# Tuning an antibody against a DUF3263 protein

The target is a small DUF3263 domain-containing protein from Tessaracoccus sp. OH4464_COT-324. The site spans a loop near its N-terminus and a helical surface that mixes hydrophobic and charged side chains.

Target sequence: MVGNGANDWGQLSAHDAAVLDFEDSWDRTSSPKDQAIMERFGCSSAAYYQRLNLLLDDPAALSYKPVLVKRLLRLRSQRQVARGSELLR

Starting antibody Fv: VH: EVQLLESGPGLVKPSQTLSLTCTVSGGSISISGKYWSWIRQHPGKGLEWIGYITSSGSANYNPSLKSRVAMSVDTSKNQFSLTLSSVTAADTAVYYCARHGKGTRIDHIWGQGTLVTVSS VL: DIQMTQSPSSLSASVGDRVTIACRASQSVSDFINWYQQKPGKAPKLLIYALDILQSGVPSRFSGSGSGTDFTLTISSVRPEDFATYFCQQRLTPPKTFGQGTKVDIK

Co-folded model of the target and the binder:
């Protein structure tokens, strides 16, 4: 993690970094994502996406993987316009 | 719907202390993950970030003002406050309170602003 | 402190014109830059965050671009309601400094 002086949000937890790494590397042709989520994180898909949606609003996430985070933010925004929801999925 | 309203004297004499209060309605100041900010706008000029405070009392101030500024939060009154000591004419500005969320996607909830004039 | 310098300080445009406003940071701010619109007597309104993500409800004629230290707000086809002053702000490192503003007048 590299800061340009003292930012006021801190660093990403190891767990949250792993969630972003998983999202960034996920290949839809490999296996069912729900199964991979349970195997990797030991949680339901609903809990995983709930955490991911909170994580997208964390500036440490944007600092860590800006391209991924901005892509997901745009997708969430598009769904909000279409459905009135701020959720991925 | 959450609303913010600034209150305080509109006229302050030089060398005195400027005091402003922001009253939060339609929501709680204690909500986690939010930053409660003061921003001012000098006549005919740009915006200057003064600082923020969290509901737990943790504050971060603009270094250019740090020696003269203090902020506080009163969760029982759903309010947060700004004091700026030893004011001069250079402190004349419209003062805004605001709430923003953490990170890049801010809740851009701003008060209407209040003009504070420092005049001898 | 990170200085944010906007140019021009003011401009005039006709309805339908493409308008660009520049913002330069004194050091890299990564993607942590916001753009605001302020109409007279009103508080600023967020248009763009994270360099180029439009806030909900903002028309698609607004866009942000740039990298590192040089950033641009573009209005692709100015409308009468776009008469306002525009500010950039860096949010990487406190103090969360603003540019001095660019006033856009519609003819």
């Amino acid at each position: 993690m590299v800061g340009n002086g003292a930012n006021d949000w801190g660093q990403l937890s190891a767990h949250d970094a792993a969630v972003l790494d998983f999202e960034d590397s996920w290949d839809r042709t490999s296996s069912p994502k729900d199964q991979a989520i349970m195997e990797r994180f030991g949680c339901s898909s609903a809990a995983y996406y709930q955490r991911l949606n909170l994580l997208l609003d964390d500036p440490a996430a944007l600092s860590y993987k800006p391209v991924l985070v901005k892509r997901l933010l745009r997708l969430r925004s598009q769904r909000q316009v279409a459905r009135g929801s701020e959720l991925l999925r | 719907e959450v609303q913010l309203l600034e209150s305080g004297p509109g006229l302050v004499k030089p060398s005195q202390t400027l005091s402003l209060t922001c009253t939060v309605s339609g929501g709680s100041i204690s909500i986690s993950g939010k930053y409660w900010s003061w921003i001012r706008q000098h006549p005919g000029k740009g915006l200057e970030w003064i600082g923020y405070i969290t509901s737990s009392g943790s504050a971060n101030y603009n270094p250019s003002l740090k020696s003269r500024v203090a902020m506080s939060v009163d969760t029982s009154k759903n309010q947060f406050s700004l004091t700026l000591s030893s004011v001069t004419a250079a402190d004349t500005a419209v003062y805004y309170c605001a709430r923003h969320g953490k990170g890049t996607r801010i809740d851009h909830i701003w008060g209407q602003g209040t003009l504070v004039t420092v005049s001898s | 402190d990170i200085q944010m310098t906007q140019s021009p300080s003011s401009l005039s445009a006709s309805v339908g014109d493409r308008v660009t406003i520049a913002c330069r940071a004194s050091q890299s701010v990564s993607d942590f830059i916001n753009w605001y619109q302020q109409k007279p007597g009103k508080a600023p309104k967020l248009l763009i965050y994270a360099l180029d993500i439009l806030q909900s409800g903002v028309p698609s004629r607004f866009s942000g671009s740039g990298s590192g230290t040089d950033f641009t707000l573009t209005i692709s086809s100015v409308r009468p309601e776009d008469f306002a002053t525009y500010f950039c702000q860096q949010r990487l490192t406190p103090p969360k400094t603003f540019g001095q503003g660019t006033k856009v007048d519609i003819k």

HC and LC mark the antibody's heavy and light chains, each numbered sequentially. Every structure and binding change here comes from a model's prediction of the interface, with nothing measured.

At the start, HC Tyr52, LC Pro94 and LC Lys96 gather around target Asp8, while LC Phe32 and LC Leu92 rest against target Trp9. LC Asp31 and LC Asp52 face the target's basic patch at Lys70 and Arg74. Each mutant is built on the running best and compared with it.

1. HC arginine 105 to lysine in CDR-H3, with LC lysine 96 to valine in CDR-L3, gives a predicted loss. HC Arg105 had a salt bridge to target Glu86, though it sat near the like-charged target Arg76, and LC Lys96 paired with target Asp8. The mutant cannot be placed confidently. Valine has no charge to offer Asp8, a plausible cost, but either mutation could be responsible.

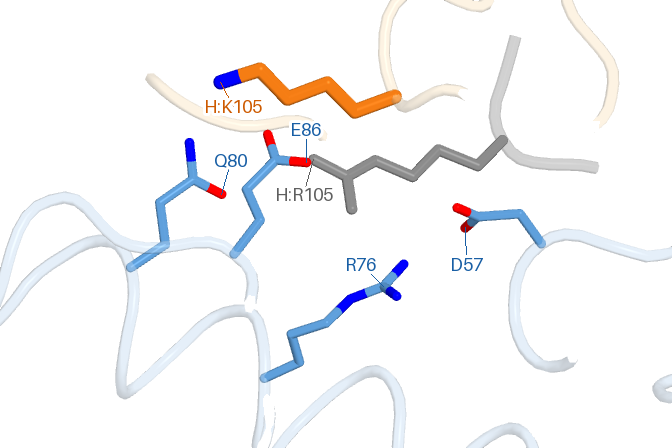
HC arginine 105 to lysine, overlaid on the earlier pose near target Asp57, Arg76, Gln80 and Glu86, with the old side chain gray, the new one orange and target residues blue. Here and below, any dashes link polar atoms that lie close in one sampled model; the description keeps to bonds found in a majority of the models.

2. With HC glycine 101 to lysine in CDR-H3, predicted affinity falls sharply. The glycine made no steady contact with the target, and the mutant has no reliable pose. Glycine allows backbone shapes that other residues resist, so it may matter by shaping the loop.

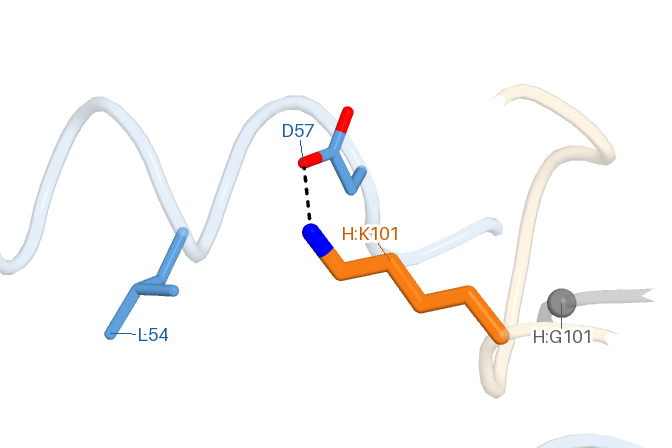
HC glycine 101 to lysine, with target Leu54 and Asp57.

3. Changing HC tyrosine 52 to arginine in CDR-H2 brings a large predicted loss. The tyrosine both packed against target Asp8 and hydrogen-bonded to it. Arginine looks like a natural partner for aspartate, yet the model finds no convincing placement, suggesting that charge cannot replace the ring's fit.

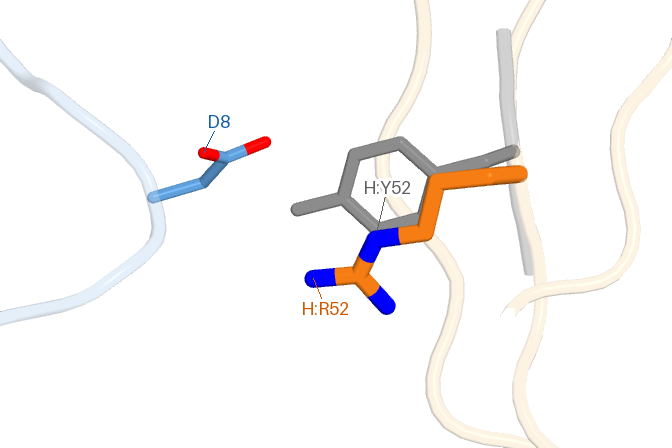
HC tyrosine 52 to arginine, overlaid on the earlier pose beside target Asp8.

4. LC serine 28 to histidine and phenylalanine 32 to tryptophan in CDR-L1 come with LC isoleucine 53 to glutamate in CDR-L2. The modelled interface deteriorates badly. LC Ser28 had no regular partner, but LC Phe32 nestled among target Trp9, Pro59, Leu62 and Ser63, and LC Ile53 lay against target Lys70 and Arg74. Tryptophan may be too bulky, or glutamate may pack poorly; the uncertain pose cannot tell us which.

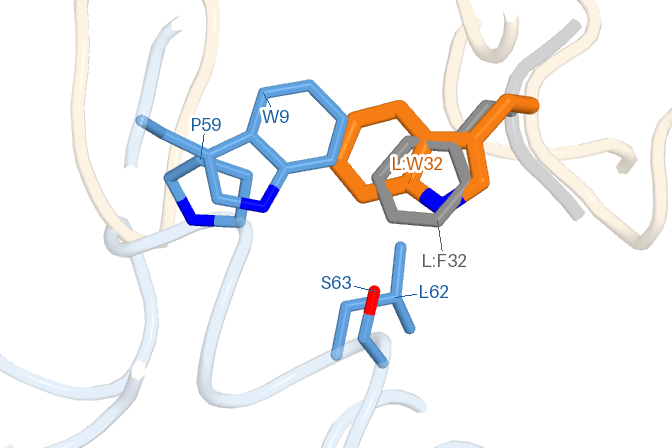
LC phenylalanine 32 to tryptophan, overlaid on the earlier pose among target Trp9, Pro59, Leu62 and Ser63.

5. LC leucine 51 to aspartate in CDR-L2 yields a predicted gain. Leucine only grazed target Lys70, whereas aspartate forms a salt bridge with it, although LC Ile53 stops packing on that lysine. An acid beside the basic patch likely explains the benefit. This mutant becomes the running best.

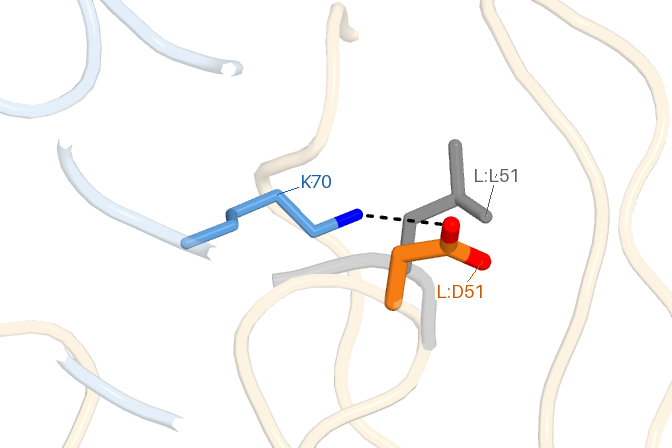
LC leucine 51 to aspartate, with target Lys70.

6. Pairing LC isoleucine 53 to valine with LC leucine 92 to methionine in CDR-L3 makes predicted affinity fall steeply. LC Ile53 had been resting on target Leu73 and Arg74, and LC Leu92 on target Trp9. Both replacements stay hydrophobic, but one is shorter and the other more flexible. No dependable pose emerges, and their effects cannot be separated here.

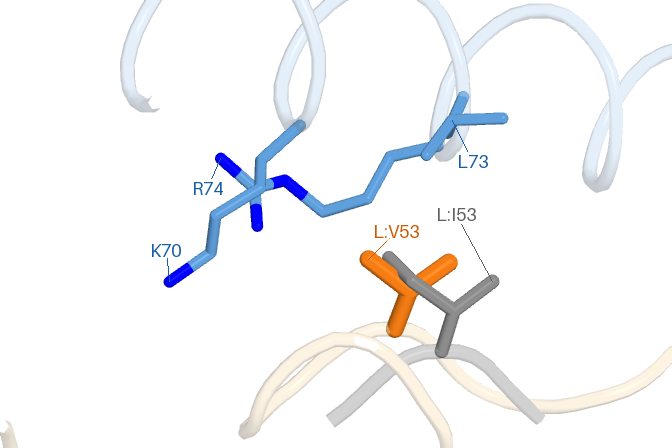
LC isoleucine 53 to valine, with target Lys70, Leu73 and Arg74.

7. HC glycine 103 to arginine in CDR-H3 produces a large predicted loss. The glycine's backbone was hydrogen-bonded to the backbone of target Asp57. Such a close approach probably leaves little room for a long side chain, though the mutant's placement is too uncertain to confirm it.

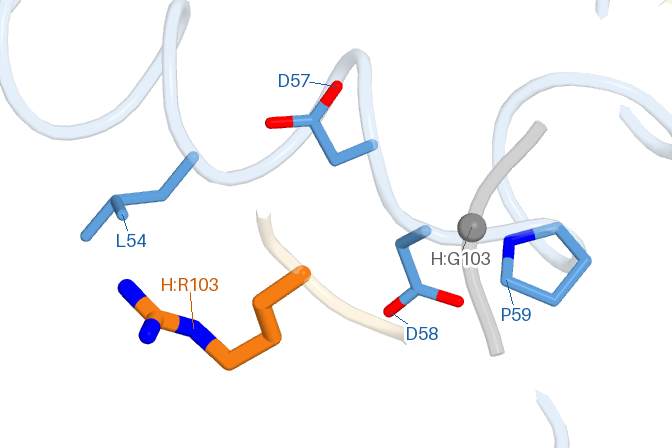
HC glycine 103 to arginine, overlaid on the earlier pose near target Leu54, Asp57, Asp58 and Pro59.

8. When LC aspartate 52 changes to glutamine in CDR-L2, the modelled interface deteriorates. Salt bridges to target Lys70 and Arg74 give way to a hydrogen bond with Arg74, and LC Ala50 loses its backbone hydrogen bond to Lys70. Either the missing charge or the extra length could be the problem.

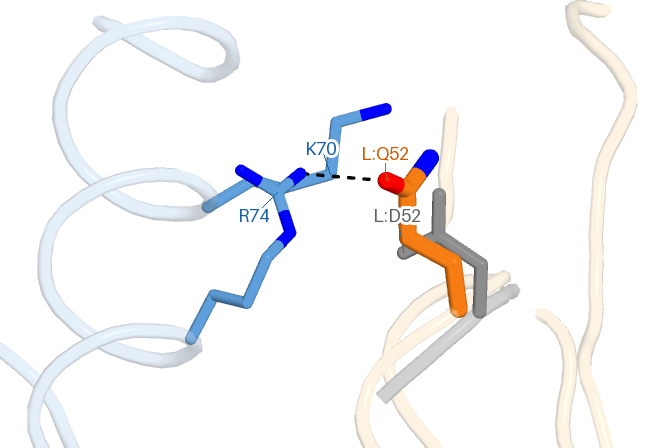
LC aspartate 52 to glutamine, with target Lys70 and Arg74.

9. LC aspartate 31 to glutamine and isoleucine 33 to leucine, both in CDR-L1, raise predicted affinity. LC Asp31 packed on target Lys70 and formed a salt bridge with it; glutamine hydrogen-bonds to that lysine and reaches target Leu62 and Pro66. LC Ile53 regains its Lys70 contact, while LC Asp51 loses its salt bridge. Glutamine's broader fit is a tempting explanation, but LC Leu33 could help indirectly despite having no steady target contact. Both mutations are carried forward.

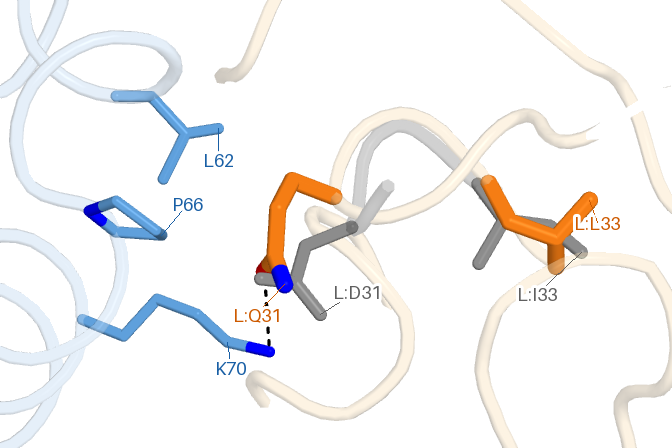
LC aspartate 31 to glutamine and isoleucine 33 to leucine, with target Leu62, Pro66 and Lys70.

10. With LC arginine 91 to glycine in CDR-L3, the modelled interface improves. Both residues merely brush target Trp9, so direct contacts do not explain it. Elsewhere, HC Thr104 leaves target Leu62, and HC Arg105 no longer sits near target Arg76. Removing a bulky side chain may let CDR-H3 shift and ease that repulsion. The glycine joins the running best.

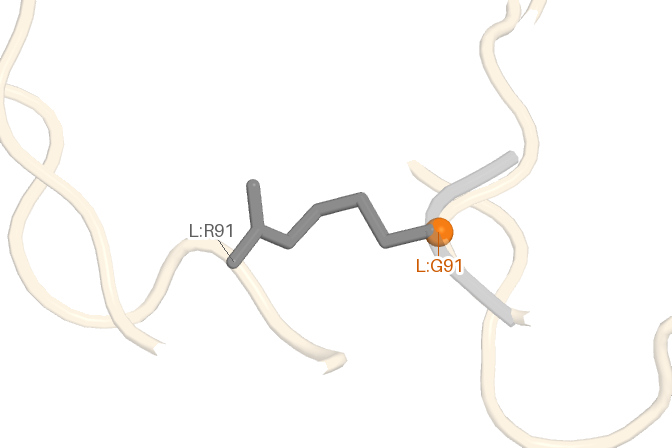
LC arginine 91 to glycine, with no target residue near enough to draw.

11. HC glycine 101 to lysine, HC threonine 104 to asparagine and LC glutamine 31 to isoleucine together give a large predicted loss. HC Lys101 packs and forms a salt bridge with target Asp57, but also approaches the positive target Arg76. HC position 104 has no steady contact before or after. LC Ile31 keeps only target Leu62, and HC Tyr52 stops packing on target Asp8. The blame cannot be divided, though this lysine also fared badly alone.

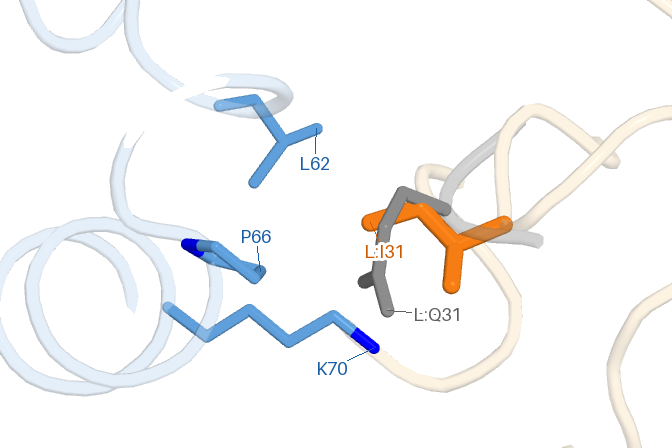
LC glutamine 31 to isoleucine, with target Leu62, Pro66 and Lys70.

12. HC threonine 104 to glycine plus LC isoleucine 53 to methionine leaves predicted affinity about the same. Neither residue at HC 104 holds a steady contact. Methionine keeps isoleucine's packing on target Lys70 and Arg74 and adds target Leu73, but the extra contact brings no net benefit in this pair. The running best stays.

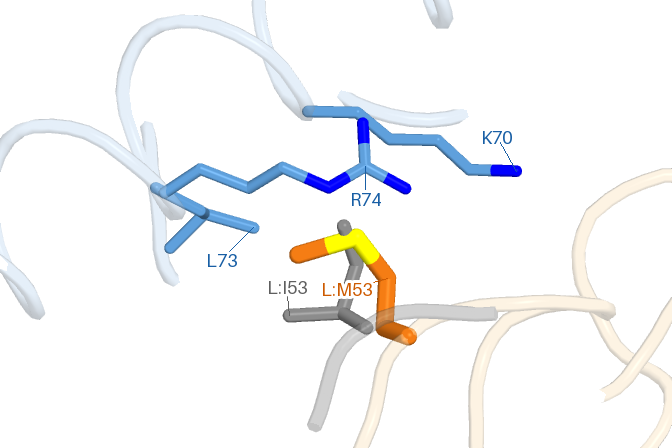
LC isoleucine 53 to methionine, with target Lys70, Leu73 and Arg74.

13. Under LC phenylalanine 32 to isoleucine and LC alanine 50 to glycine, the modelled interface deteriorates severely. The ring had covered target Trp9, Pro59, Leu62 and Ser63, while the alanine's backbone bonded to target Lys70. The mutant has no trustworthy pose. Isoleucine may underfill the hydrophobic patch, and glycine may loosen CDR-L2.

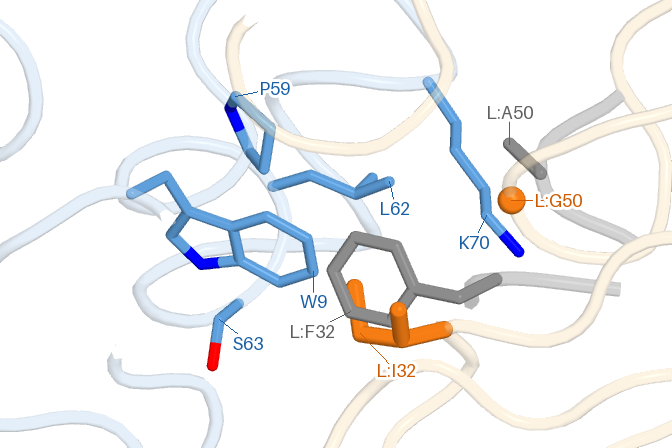
LC phenylalanine 32 to isoleucine and alanine 50 to glycine, with target Trp9, Pro59, Leu62, Ser63 and Lys70.

14. LC glutamine 31 to isoleucine, this time alone, lowers predicted affinity. Isoleucine still packs on target Leu62 but gives up target Pro66 and the hydrogen bond to target Lys70. A new contact between LC Thr93 and target Gly5 does not compensate. The position seems to benefit from both reach and a polar tip.

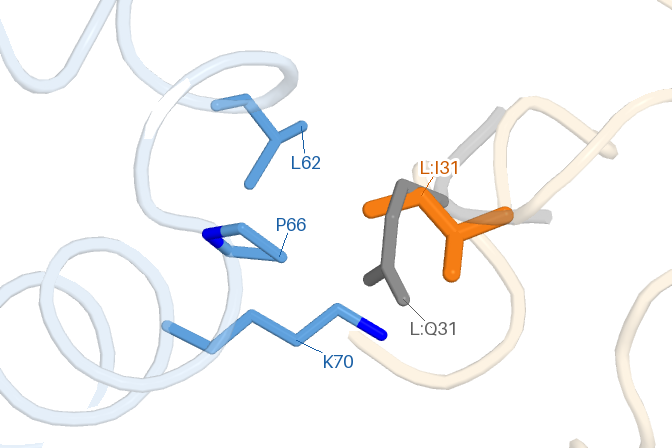
LC glutamine 31 to isoleucine, beside target Leu62, Pro66 and Lys70.

15. LC tyrosine 49 to arginine in the framework, with LC leucine 92 to phenylalanine, results in a large predicted loss. The tyrosine lightly touched target Leu73, and the leucine packed on target Trp9. The model cannot settle on a pose. Arginine adds positive charge near the basic patch and phenylalanine may crowd Trp9, so both are suspects.

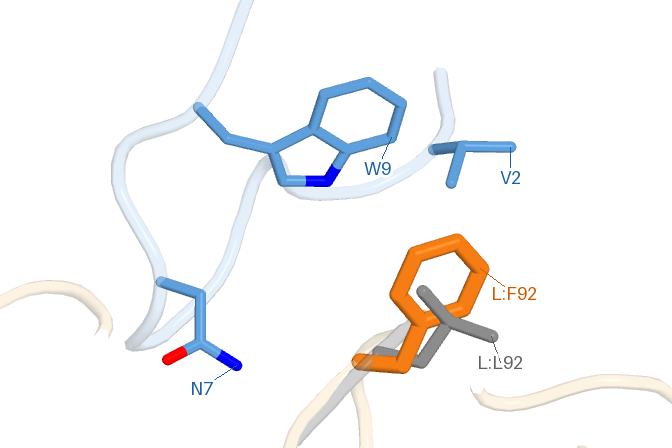
LC leucine 92 to phenylalanine, with target Val2, Asn7 and Trp9.

16. For LC aspartate 52 to asparagine, predicted affinity falls. Hydrogen bonds replace the salt bridges to target Lys70 and Arg74, and LC Gln31 picks up packing on Lys70. Asparagine is nearly the same size as aspartate, so this result and the earlier glutamine both point to the negative charge as what matters.

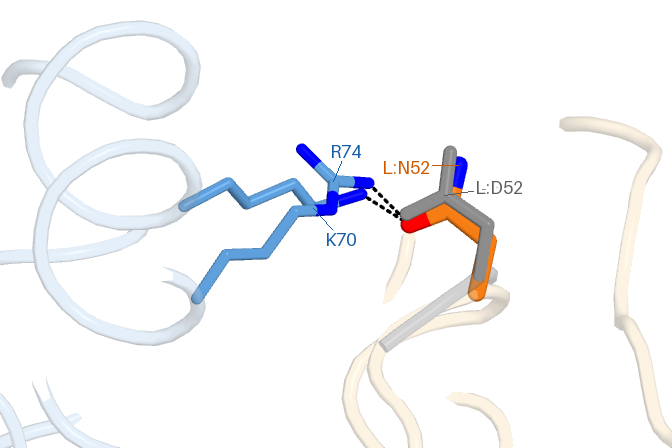
LC aspartate 52 to asparagine, with target Lys70 and Arg74.

17. LC isoleucine 53 to valine and serine 56 to threonine in CDR-L2, with LC proline 94 to threonine in CDR-L3, bring a predicted gain. Valine preserves the packing on target Lys70 and Arg74. LC Thr56 hydrogen-bonds to target Ser77 and Gln80, where serine had only skimmed Gln80. LC Thr94 just grazes target Ala6 and Asp8, giving up proline's packing on Asp8. LC Tyr49 now packs on target Leu73 and LC Ala50 on target Leu62, while LC Asp52 adds a backbone hydrogen bond with target Arg74. CDR-L2 appears to sit more snugly, though no single mutation can take the credit. Valine's presence here hints that methionine was the trouble in mutant 6, albeit on a different background. All three mutations are kept.

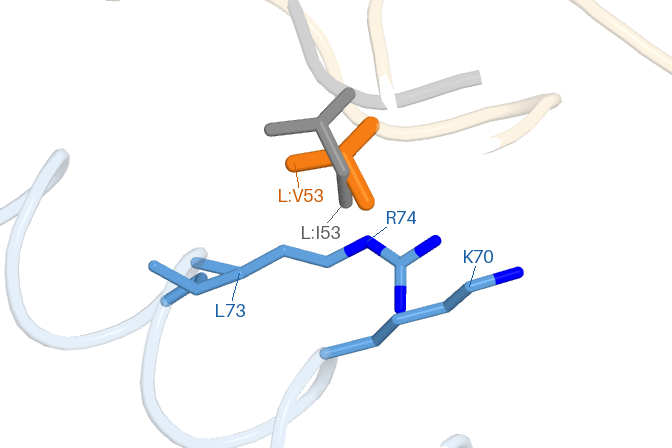
LC isoleucine 53 to valine, beside target Lys70, Leu73 and Arg74.

That last mutant is the overall best, with a confidently modelled interface and a large predicted gain over the start. Its changes all lie in the light chain: LC Gln31, Leu33, Asp51, Val53, Gly91, Thr56 and Thr94.

Final design: VH: EVQLLESGPGLVKPSQTLSLTCTVSGGSISISGKYWSWIRQHPGKGLEWIGYITSSGSANYNPSLKSRVAMSVDTSKNQFSLTLSSVTAADTAVYYCARHGKGTRIDHIWGQGTLVTVSS VL: DIQMTQSPSSLSASVGDRVTIACRASQSVSQFLNWYQQKPGKAPKLLIYADDVLQTGVPSRFSGSGSGTDFTLTISSVRPEDFATYFCQQGLTTPKTFGQGTKVDIK

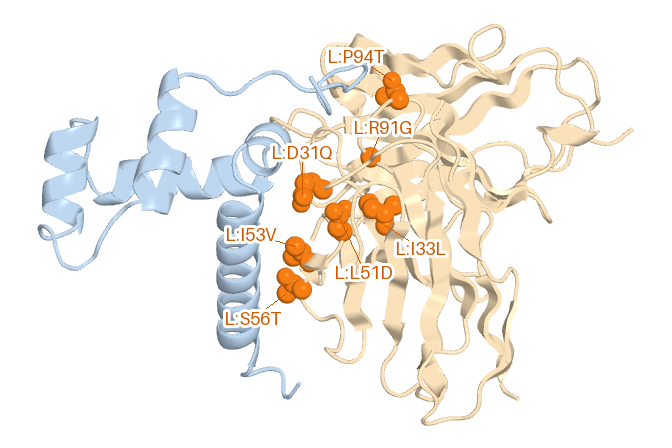
The final complex, with the target pale blue, the antibody pale orange and side chains that differ from the start as orange spheres.

## What this target wants

At the basic patch of target Lys70 and Arg74, the predictions favor a negative charge at LC 52, where both neutral amides lose ground. Aspartate is also preferred to leucine at LC 51, although its salt bridge does not persist. Nearby, they favor a hydrophobic residue at LC 53 and a long polar one at LC 31, which can lie across target Leu62 and Pro66 while bonding to Lys70. LC Thr56 extends the modelled interface to target Ser77 and Gln80.

Around target Trp9, Pro59 and Leu62, the predictions favor keeping LC Phe32 and LC Leu92, though their replacements were only tried alongside other mutations. Target Asp8 is best served by HC Tyr52, with LC Lys96 supplying the opposite charge.

The models argue against long basic side chains at HC 52, 101 and 103, even with an acidic target residue close by. They prefer the original glycines in CDR-H3, and glycine over arginine at LC 91, where leaving room seems worth more than adding bulk.